# Tuning a helical minibinder against a ferroxidase

The binder covered a run of neighbouring β-strands and their adjoining loops on a ferroxidase from Protostomia. This surface mixes small polar and nonpolar side chains with an exposed tryptophan, an arginine and a proline-containing loop. The 65-residue minibinder lay across it with two helices.

Target sequence: LTDLEYEKLSDKTLDHLSEVFENIFDSGDFSDIDNDITYSNGVLTVNLGPKLGTYVINKQTPNKQIWLSSPVSGPKRYDYMNGTWLYKYDRMSLNQLLHQEFSKMFKKDFKQFFFDLNDN

Starting binder: MSEKSKKMIKLHREVLAYSEEKLENNDGLTEEEKAEEMKLLRGNYAMIIAGVKKQDLAERLAAAQ

Predicted structure:
Amino acid sequence: LTDLEYEKLSDKTLDHLSEVFENIFDSGDFSDIDNDITYSNGVLTVNLGPKLGTYVINKQTPNKQIWLSSPVSGPKRYDYMNGTWLYKYDRMSLNQLLHQEFSKMFKKDFKQFFFDLNDN
Amino acid sequence: MSEKSKKMIKLHREVLAYSEEKLENNDGLTEEEKAEEMKLLRGNYAMIIAGVKKQDLAERLAAAQ
């Protein structure tokens, strides 16, 4: 990836994920969760309260990566490969991981929310 | 420093702490891999927290016209 390509892809990814999380919690099914979603300076913070924890998803420009800190699975670093952000140790995409973890956490299907923007 | 910025730094320190615990307990990684990932994790959160402090300073300077 060039620096310009990375900046466009990473910004688009985090902008989209910010919208996704806001849409999930605006849906009304989660009124008993005190959530707080903040996106600033390349850092997306999804605070789900002390019981569920906080997801942090941030740009790491020197490495051309997106980094995840999941309260469920811990820290992961994603490389852009084959049109998506992949984790090298298991080859699961960022969106696949988030879909899997949210589906388990809330016992619901989140497939409609977590999808790869590059299918556009 | 603003209360908003203090809360954000505290939150990121908490995220770092439980991320360290998750990484230590990750049986899918070798001890060598955990050590490298731990170094990178700590650097990542140092960068995030520095960014919060930098933004807070810029906002306070702008307000102090």

All structures and effects on binding here were computed by a structure prediction model, and none was measured. Each design was built on and compared with the baseline, the best design up to that point. Substituted residues always belong to the binder, and the residues they contact belong to the target.

## 1. E33Q and L40M

In helix 2, Glu33 rested against target Tyr89, and Leu40 against Trp67 and Arg77. Together the substitutions were predicted to be neutral. Gln33 and Met40 kept the same partners, suggesting that neither the charge at 33 nor the branching at 40 was essential.

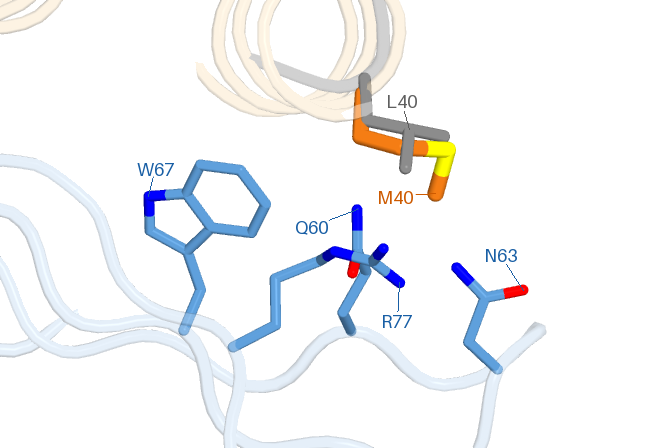
L40M near Gln60, Trp67 and Arg77, with the old side chain gray, the new one orange and target residues blue. These views use one predicted model apiece and draw its polar contacts as dashes; a bond that most other predictions lack is treated as absent in the text.

## 2. K22M and M47L

Lys22, in helix 1, hydrogen-bonded to the backbone of target Val72 and touched Gly74, while Met47 only grazed Asn58 to Gln60. The design scored level with the baseline. Met22 lay along the loop from Pro71 to Gly74, perhaps offsetting the lost hydrogen bond with packing. Leu47 stayed peripheral.

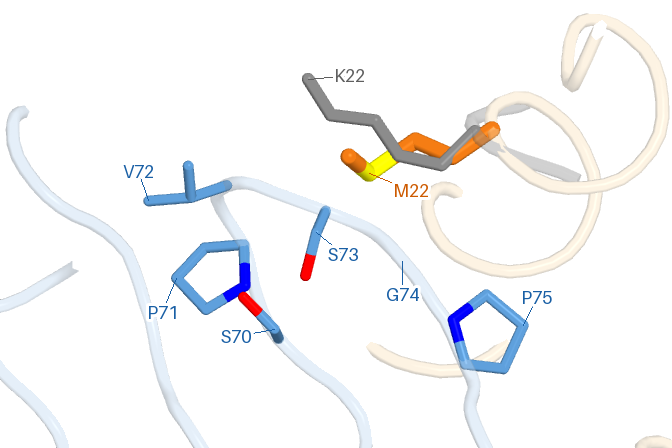
K22M beside the target loop from Ser70 to Pro75.

## 3. L11H and L23F

These helix 1 leucines packed against the target, Leu11 on Thr54 and Leu23 on Pro75. The pair came out behind in the prediction. His11 added a hydrogen bond to Thr54 and Phe23 still met Pro75, but binder Met8 left Thr38. The contacts did not reveal which substitution was responsible.

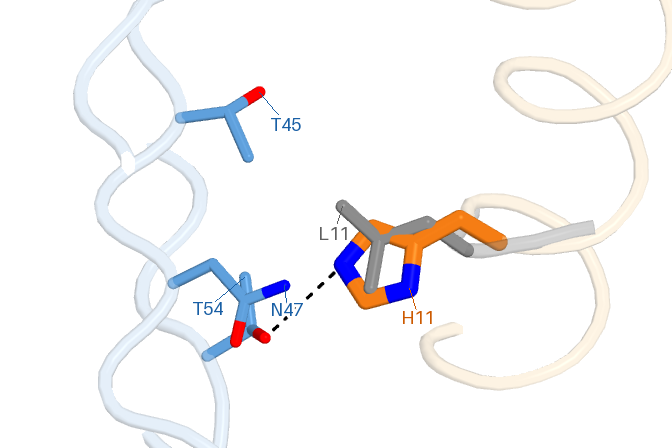
L11H with target Thr45, Asn47 and Thr54.

## 4. L23M and E37K

Leu23 sat on target Pro75, and Glu37, in helix 2, formed a salt bridge with Arg77. This design was predicted to bind far more weakly, and the model could not place it reliably. Lysine would bring a positive charge up to Arg77, making repulsion a likely cause, although Met23 may have contributed.

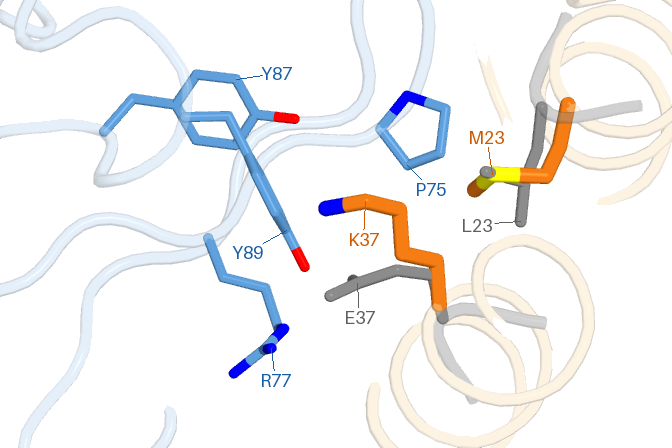
E37K and L23M laid onto the baseline's pose, near target Pro75, Arg77 and Tyr89.

## 5. L23F and E33I

Leu23 contacted target Pro75, and Glu33 leaned on Tyr89. The result scored below the baseline. Phe23 retained Pro75, while Ile33 hardly reached Tyr89. Both designs carrying Phe23 had now fallen behind, hinting that an aromatic ring fitted less well here, though it was never tested alone.

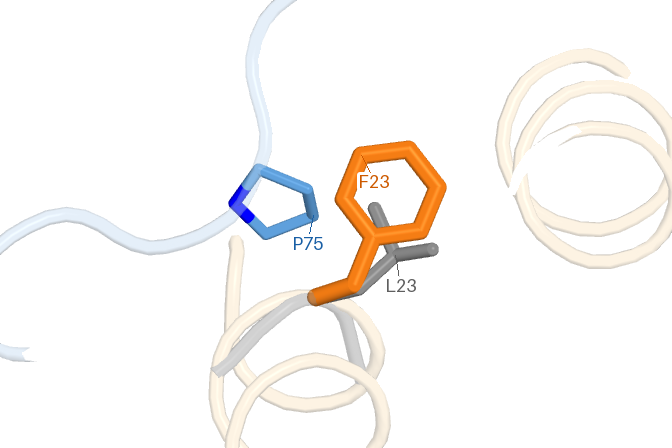
L23F beside target Pro75.

## 6. Y18R and A50G

Tyr18, in helix 1, hydrogen-bonded to the backbone of target Thr54 and packed on Pro71. Ala50 had no consistent target contact. The design came out ahead in the prediction and became the baseline, carrying both substitutions forward.

Arg18 still packed on Pro71 and now hydrogen-bonded to its backbone, while binder Leu29 lost Tyr89. Arginine's long, flexible side chain is well suited to reaching an exposed carbonyl, which may explain the gain. Gly50 made no steady contact, but an indirect effect could not be excluded.

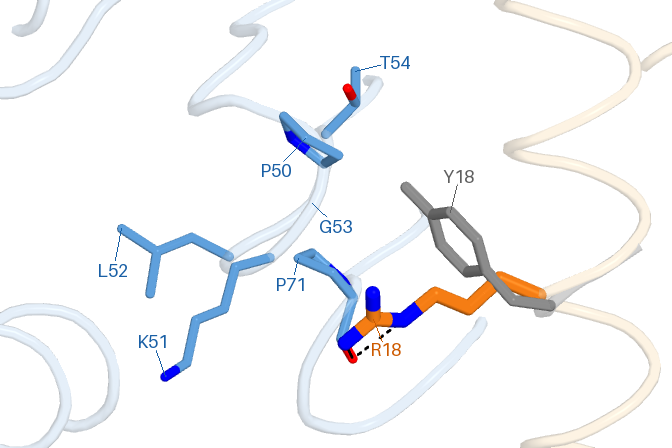
Y18R with target Pro50 to Thr54 and Pro71.

## 7. L11W and S19V

In helix 1, Leu11 touched target Thr54, and Ser19 touched Pro75. The combination was predicted to be strongly deleterious. Trp11 spread over Thr45, Asn47 and Thr54, and Val19 reached Ser69, Gly74 and Pro75. However, binder Met8 lost Thr38, and His12 and Val15 lost Val56. The added bulk probably displaced the helix from its seat on the strands.

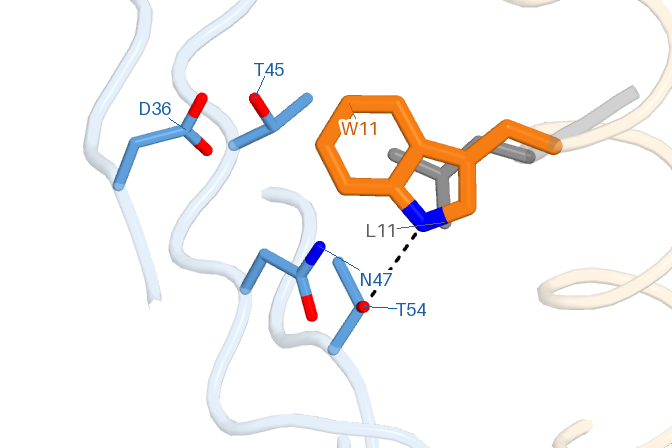
L11W with target Thr45, Asn47 and Thr54.

## 8. M8I and N44L

Met8 packed on target Thr38. Asn44, in helix 2, hydrogen-bonded to Asn58 and Gln60 and rested on Trp67. Predicted binding was essentially unchanged. Ile8 made no lasting contact, while Leu44 packed on Asn58 and Trp67. Leucine is close to asparagine in shape, so nonpolar packing may have compensated for the hydrogen bonds.

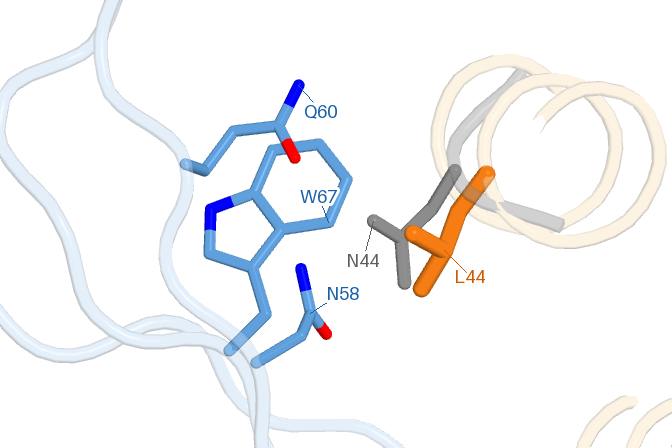
N44L with target Asn58, Gln60 and Trp67.

## 9. H12Y and I48Y

His12, in helix 1, lay on target Val56, and Ile48, in helix 2, on Val43 and Asn58. The prediction put this design behind. Tyr12 only brushed Val43, while Tyr48 kept its predecessor's partners and hydrogen-bonded to the Lys59 backbone. Binder Met8 lost Thr38 and Lys22 lost its bond to Val72, so the two rings may have unsettled helix 1.

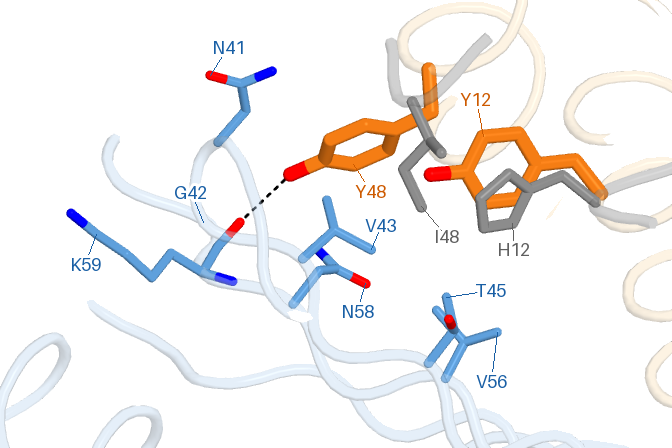
I48Y and H12Y near target Val43, Val56, Asn58 and Lys59.

## 10. H12L and V15L

His12 and Val15 shared target Val56, and Val15 also touched Thr54. The design was predicted to bind more weakly. Leu12 found no regular partner and Leu15 kept only Thr54. Binder Met8 and Leu11 also lost their packing, and Arg18 its hydrogen bond. A close fit over Val56 apparently mattered more than added hydrophobicity.

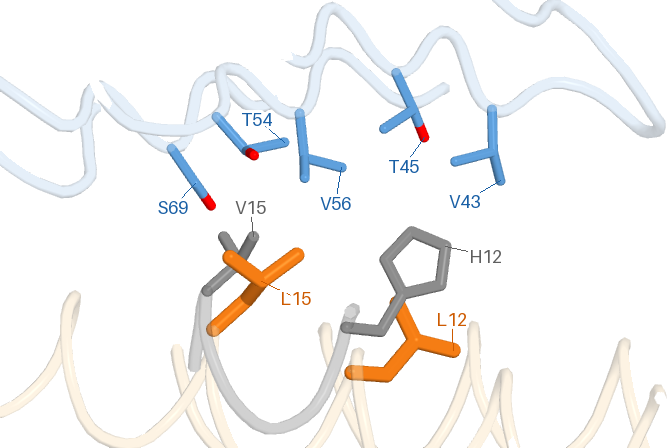
V15L and H12L near target Thr54 and Val56.

## 11. R18Q and L40V

Arg18 engaged target Pro71, and Leu40 packed on Trp67 and Arg77. This pair scored below the baseline. Val40 kept both partners, but Gln18 had none, and binder Asn44 lost its bond to Gln60. Glutamine may have been too short to reach the loop, although valine's share of the loss was unknown.

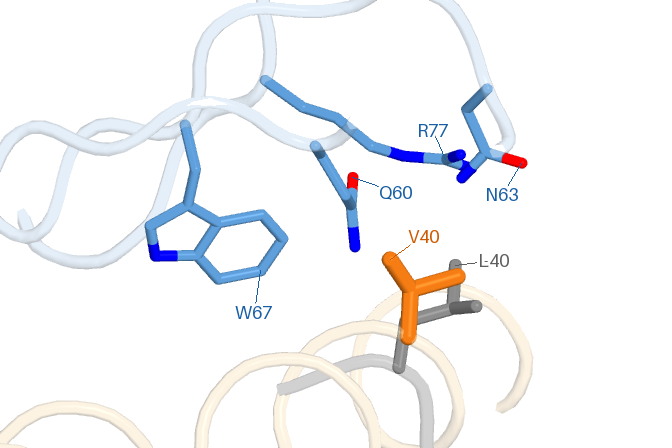
L40V with target Gln60, Trp67 and Arg77.

## 12. E37V and M47F

Glu37 paired with target Arg77, while Met47 sat at the margin near Gln60. The substitutions were predicted to be deleterious. Val37 made only glancing contacts, Phe47 made no steady ones, and binder Asn44 again lost its bond to Gln60. As with E37K, removing the salt bridge was a plausible cause.

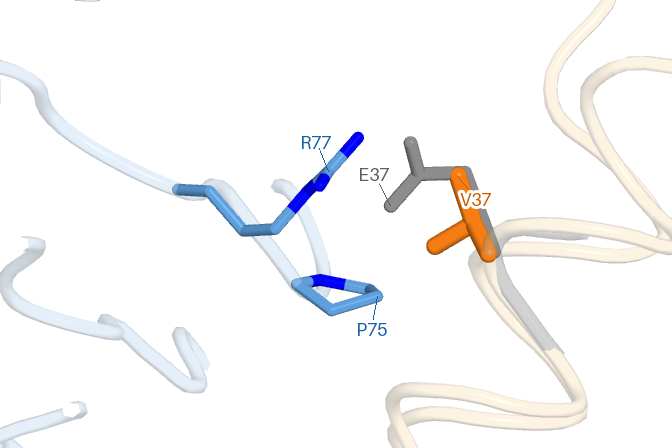
E37V with target Pro75 and Arg77.

## 13. L40P and Q55M

Leu40 lay against target Trp67 and Arg77, and Gln55, further along helix 2, skimmed Asn41. The design scored about the same as the baseline. Both new residues kept those contacts. Proline usually disrupts a helix, so this computed tolerance deserved caution.

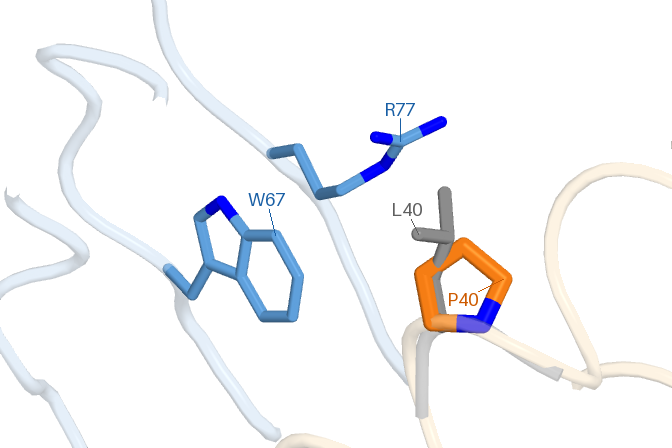
L40P with target Trp67 and Arg77.

## 14. S2A and K22L

Ser2, at the binder's N-terminus, had no stable target contact. Lys22 hydrogen-bonded to the backbone of target Val72 and packed on Val72 and Gly74. This design was predicted to bind more tightly, and both substitutions entered the baseline.

Leu22 packed on Pro71 and Gly74, while Ala2 remained uninvolved. Binder Leu11 gained Asn47, His12 hydrogen-bonded to Thr45 and Leu29 regained Tyr89, although Arg18 stopped packing on Pro71. A branched nonpolar side chain may have seated helix 1 better against the loop. Hydrophobicity alone seemed insufficient, since the Met22 design had shown no gain, and Ala2's role was not separated.

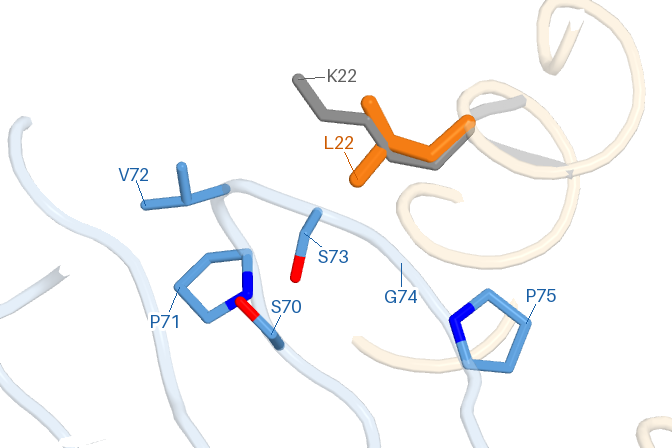
K22L beside the target loop from Ser70 to Pro75.

## 15. L40F and N44F

Leu40 and Asn44 both touched target Trp67. Leu40 also met Arg77, and Asn44 hydrogen-bonded to Asn58 and Gln60. The double substitution came out behind in the prediction. Both rings packed on Trp67, but the hydrogen bonds from position 44 vanished, as did the bond from binder His12 to Thr45. Since the Leu44 design had held level without its hydrogen bonds, crowding seemed the likelier explanation.

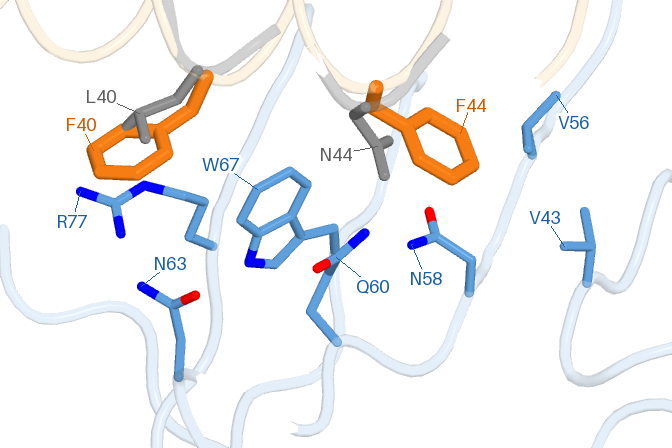
N44F and L40F near target Asn58, Gln60, Trp67 and Arg77.

## 16. L11H and G51L

Leu11 packed on target Asn47 and Thr54, while Gly51, in helix 2, scarcely met Asn41. The predicted effect was neutral. His11 hydrogen-bonded to Thr54, perhaps balancing contacts lost by binder Met8 and His12, and Leu51 remained marginal. This tolerance of His11 added to the suspicion that Phe23 had hurt design 3.

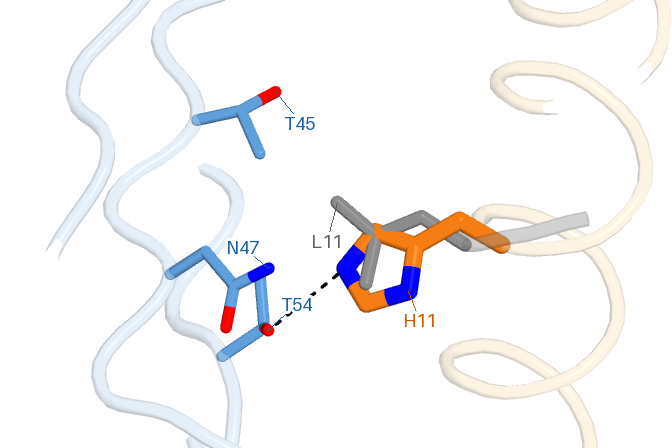
L11H with target Thr45, Asn47 and Thr54.

## 17. S19D and L41P

Ser19 and Leu41 touched target Pro75 from different helices. The design came out neither ahead nor behind in the prediction. Asp19 kept Pro75 and hydrogen-bonded to Ser69, while Pro41 packed on Trp67 instead. Binder Arg18 switched its hydrogen bonds to Ser69 and the Thr54 backbone, so gains and losses may have cancelled.

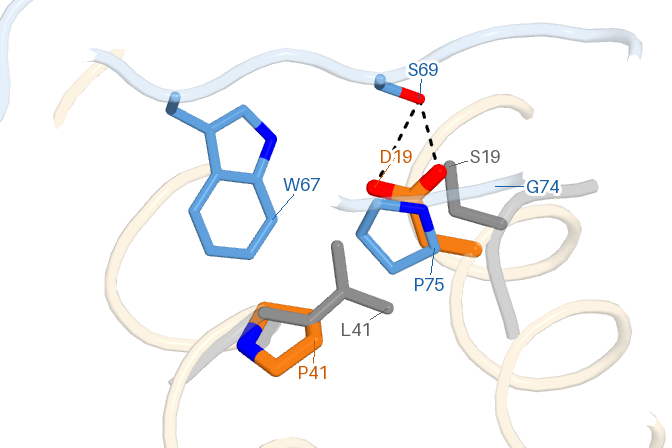
S19D and L41P with target Trp67, Ser69 and Pro75.

## 18. E33K and N44H

Glu33 now only grazed target Tyr89, while Asn44 bonded to Asn58 and Gln60 and packed on Trp67. This design scored far below the baseline. His44 kept Asn58 and Trp67 but lost Gln60, and Lys33 stayed peripheral. Binder His12 lost Thr45, Leu23 lost Pro75 and Leu29 lost Tyr89. An awkward ring at 44 or added positive charge near Arg77 might have shifted the binder, but the contacts did not fully explain so large a drop.

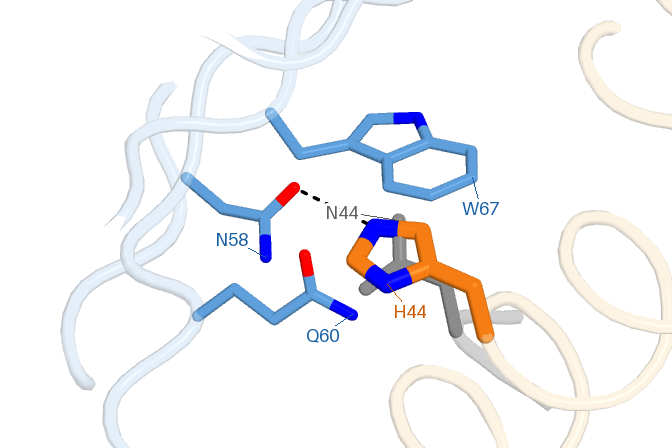
N44H with target Asn58, Gln60 and Trp67.

## 19. H12Y and L22I

His12 hydrogen-bonded to target Thr45 and packed on Val56, while Leu22 lay on Pro71 and Gly74. The prediction showed no clear change. Tyr12 preserved both interactions and added Val43, and Ile22 packed on Ser73 and Gly74. Tyrosine could evidently fit at 12, so the loss in design 9 may have reflected Tyr48 or the earlier baseline.

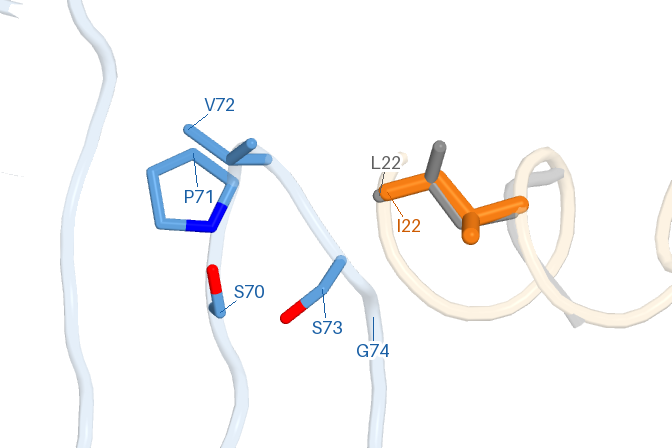
L22I beside the target loop from Ser70 to Gly74.

## The resulting binder and the target's preferences

Design 14 was the best overall, combining S2A, Y18R, K22L and A50G. It scored far above the starting binder, with a confidently predicted interface.

Final binder: MAEKSKKMIKLHREVLARSEELLENNDGLTEEEKAEEMKLLRGNYAMIIGGVKKQDLAERLAAAQ

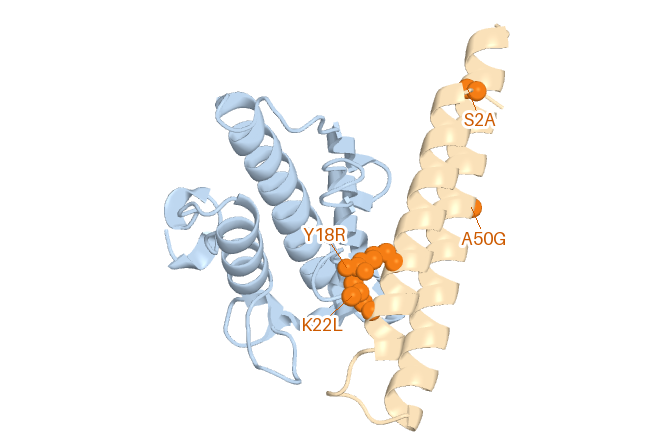
The final complex, with the target pale blue, the binder pale orange and side chains that differ from the start as orange spheres.

Because substitutions came in pairs, preferences at single positions remained inferences. Along helix 1, the predictions favored a close fit of Leu11, His12 and Val15 over target Thr45, Asn47, Thr54 and Val56, with histidine tolerated at 11 and tyrosine, in one setting, at 12. At the target's Pro71–Pro75 loop, they favored a long hydrogen-bond donor at 18, a branched aliphatic residue at 22 and leucine at 23.

Along helix 2, they favored an acidic residue at 37 facing target Arg77, and moderately sized side chains at 40 and 44 beside Trp67. Asn44 satisfied target Asn58 and Gln60, though leucine was accepted. Binder Tyr45 hydrogen-bonded to Ser69 but was never varied, and Ile48 covered Val43.

The predictions argued against removing the acid at 37, and against designs with tryptophan at 11, phenylalanine at 23 or rings at 40, 44 or 48. Extra contacts from a larger side chain often came at the expense of those elsewhere on the interface.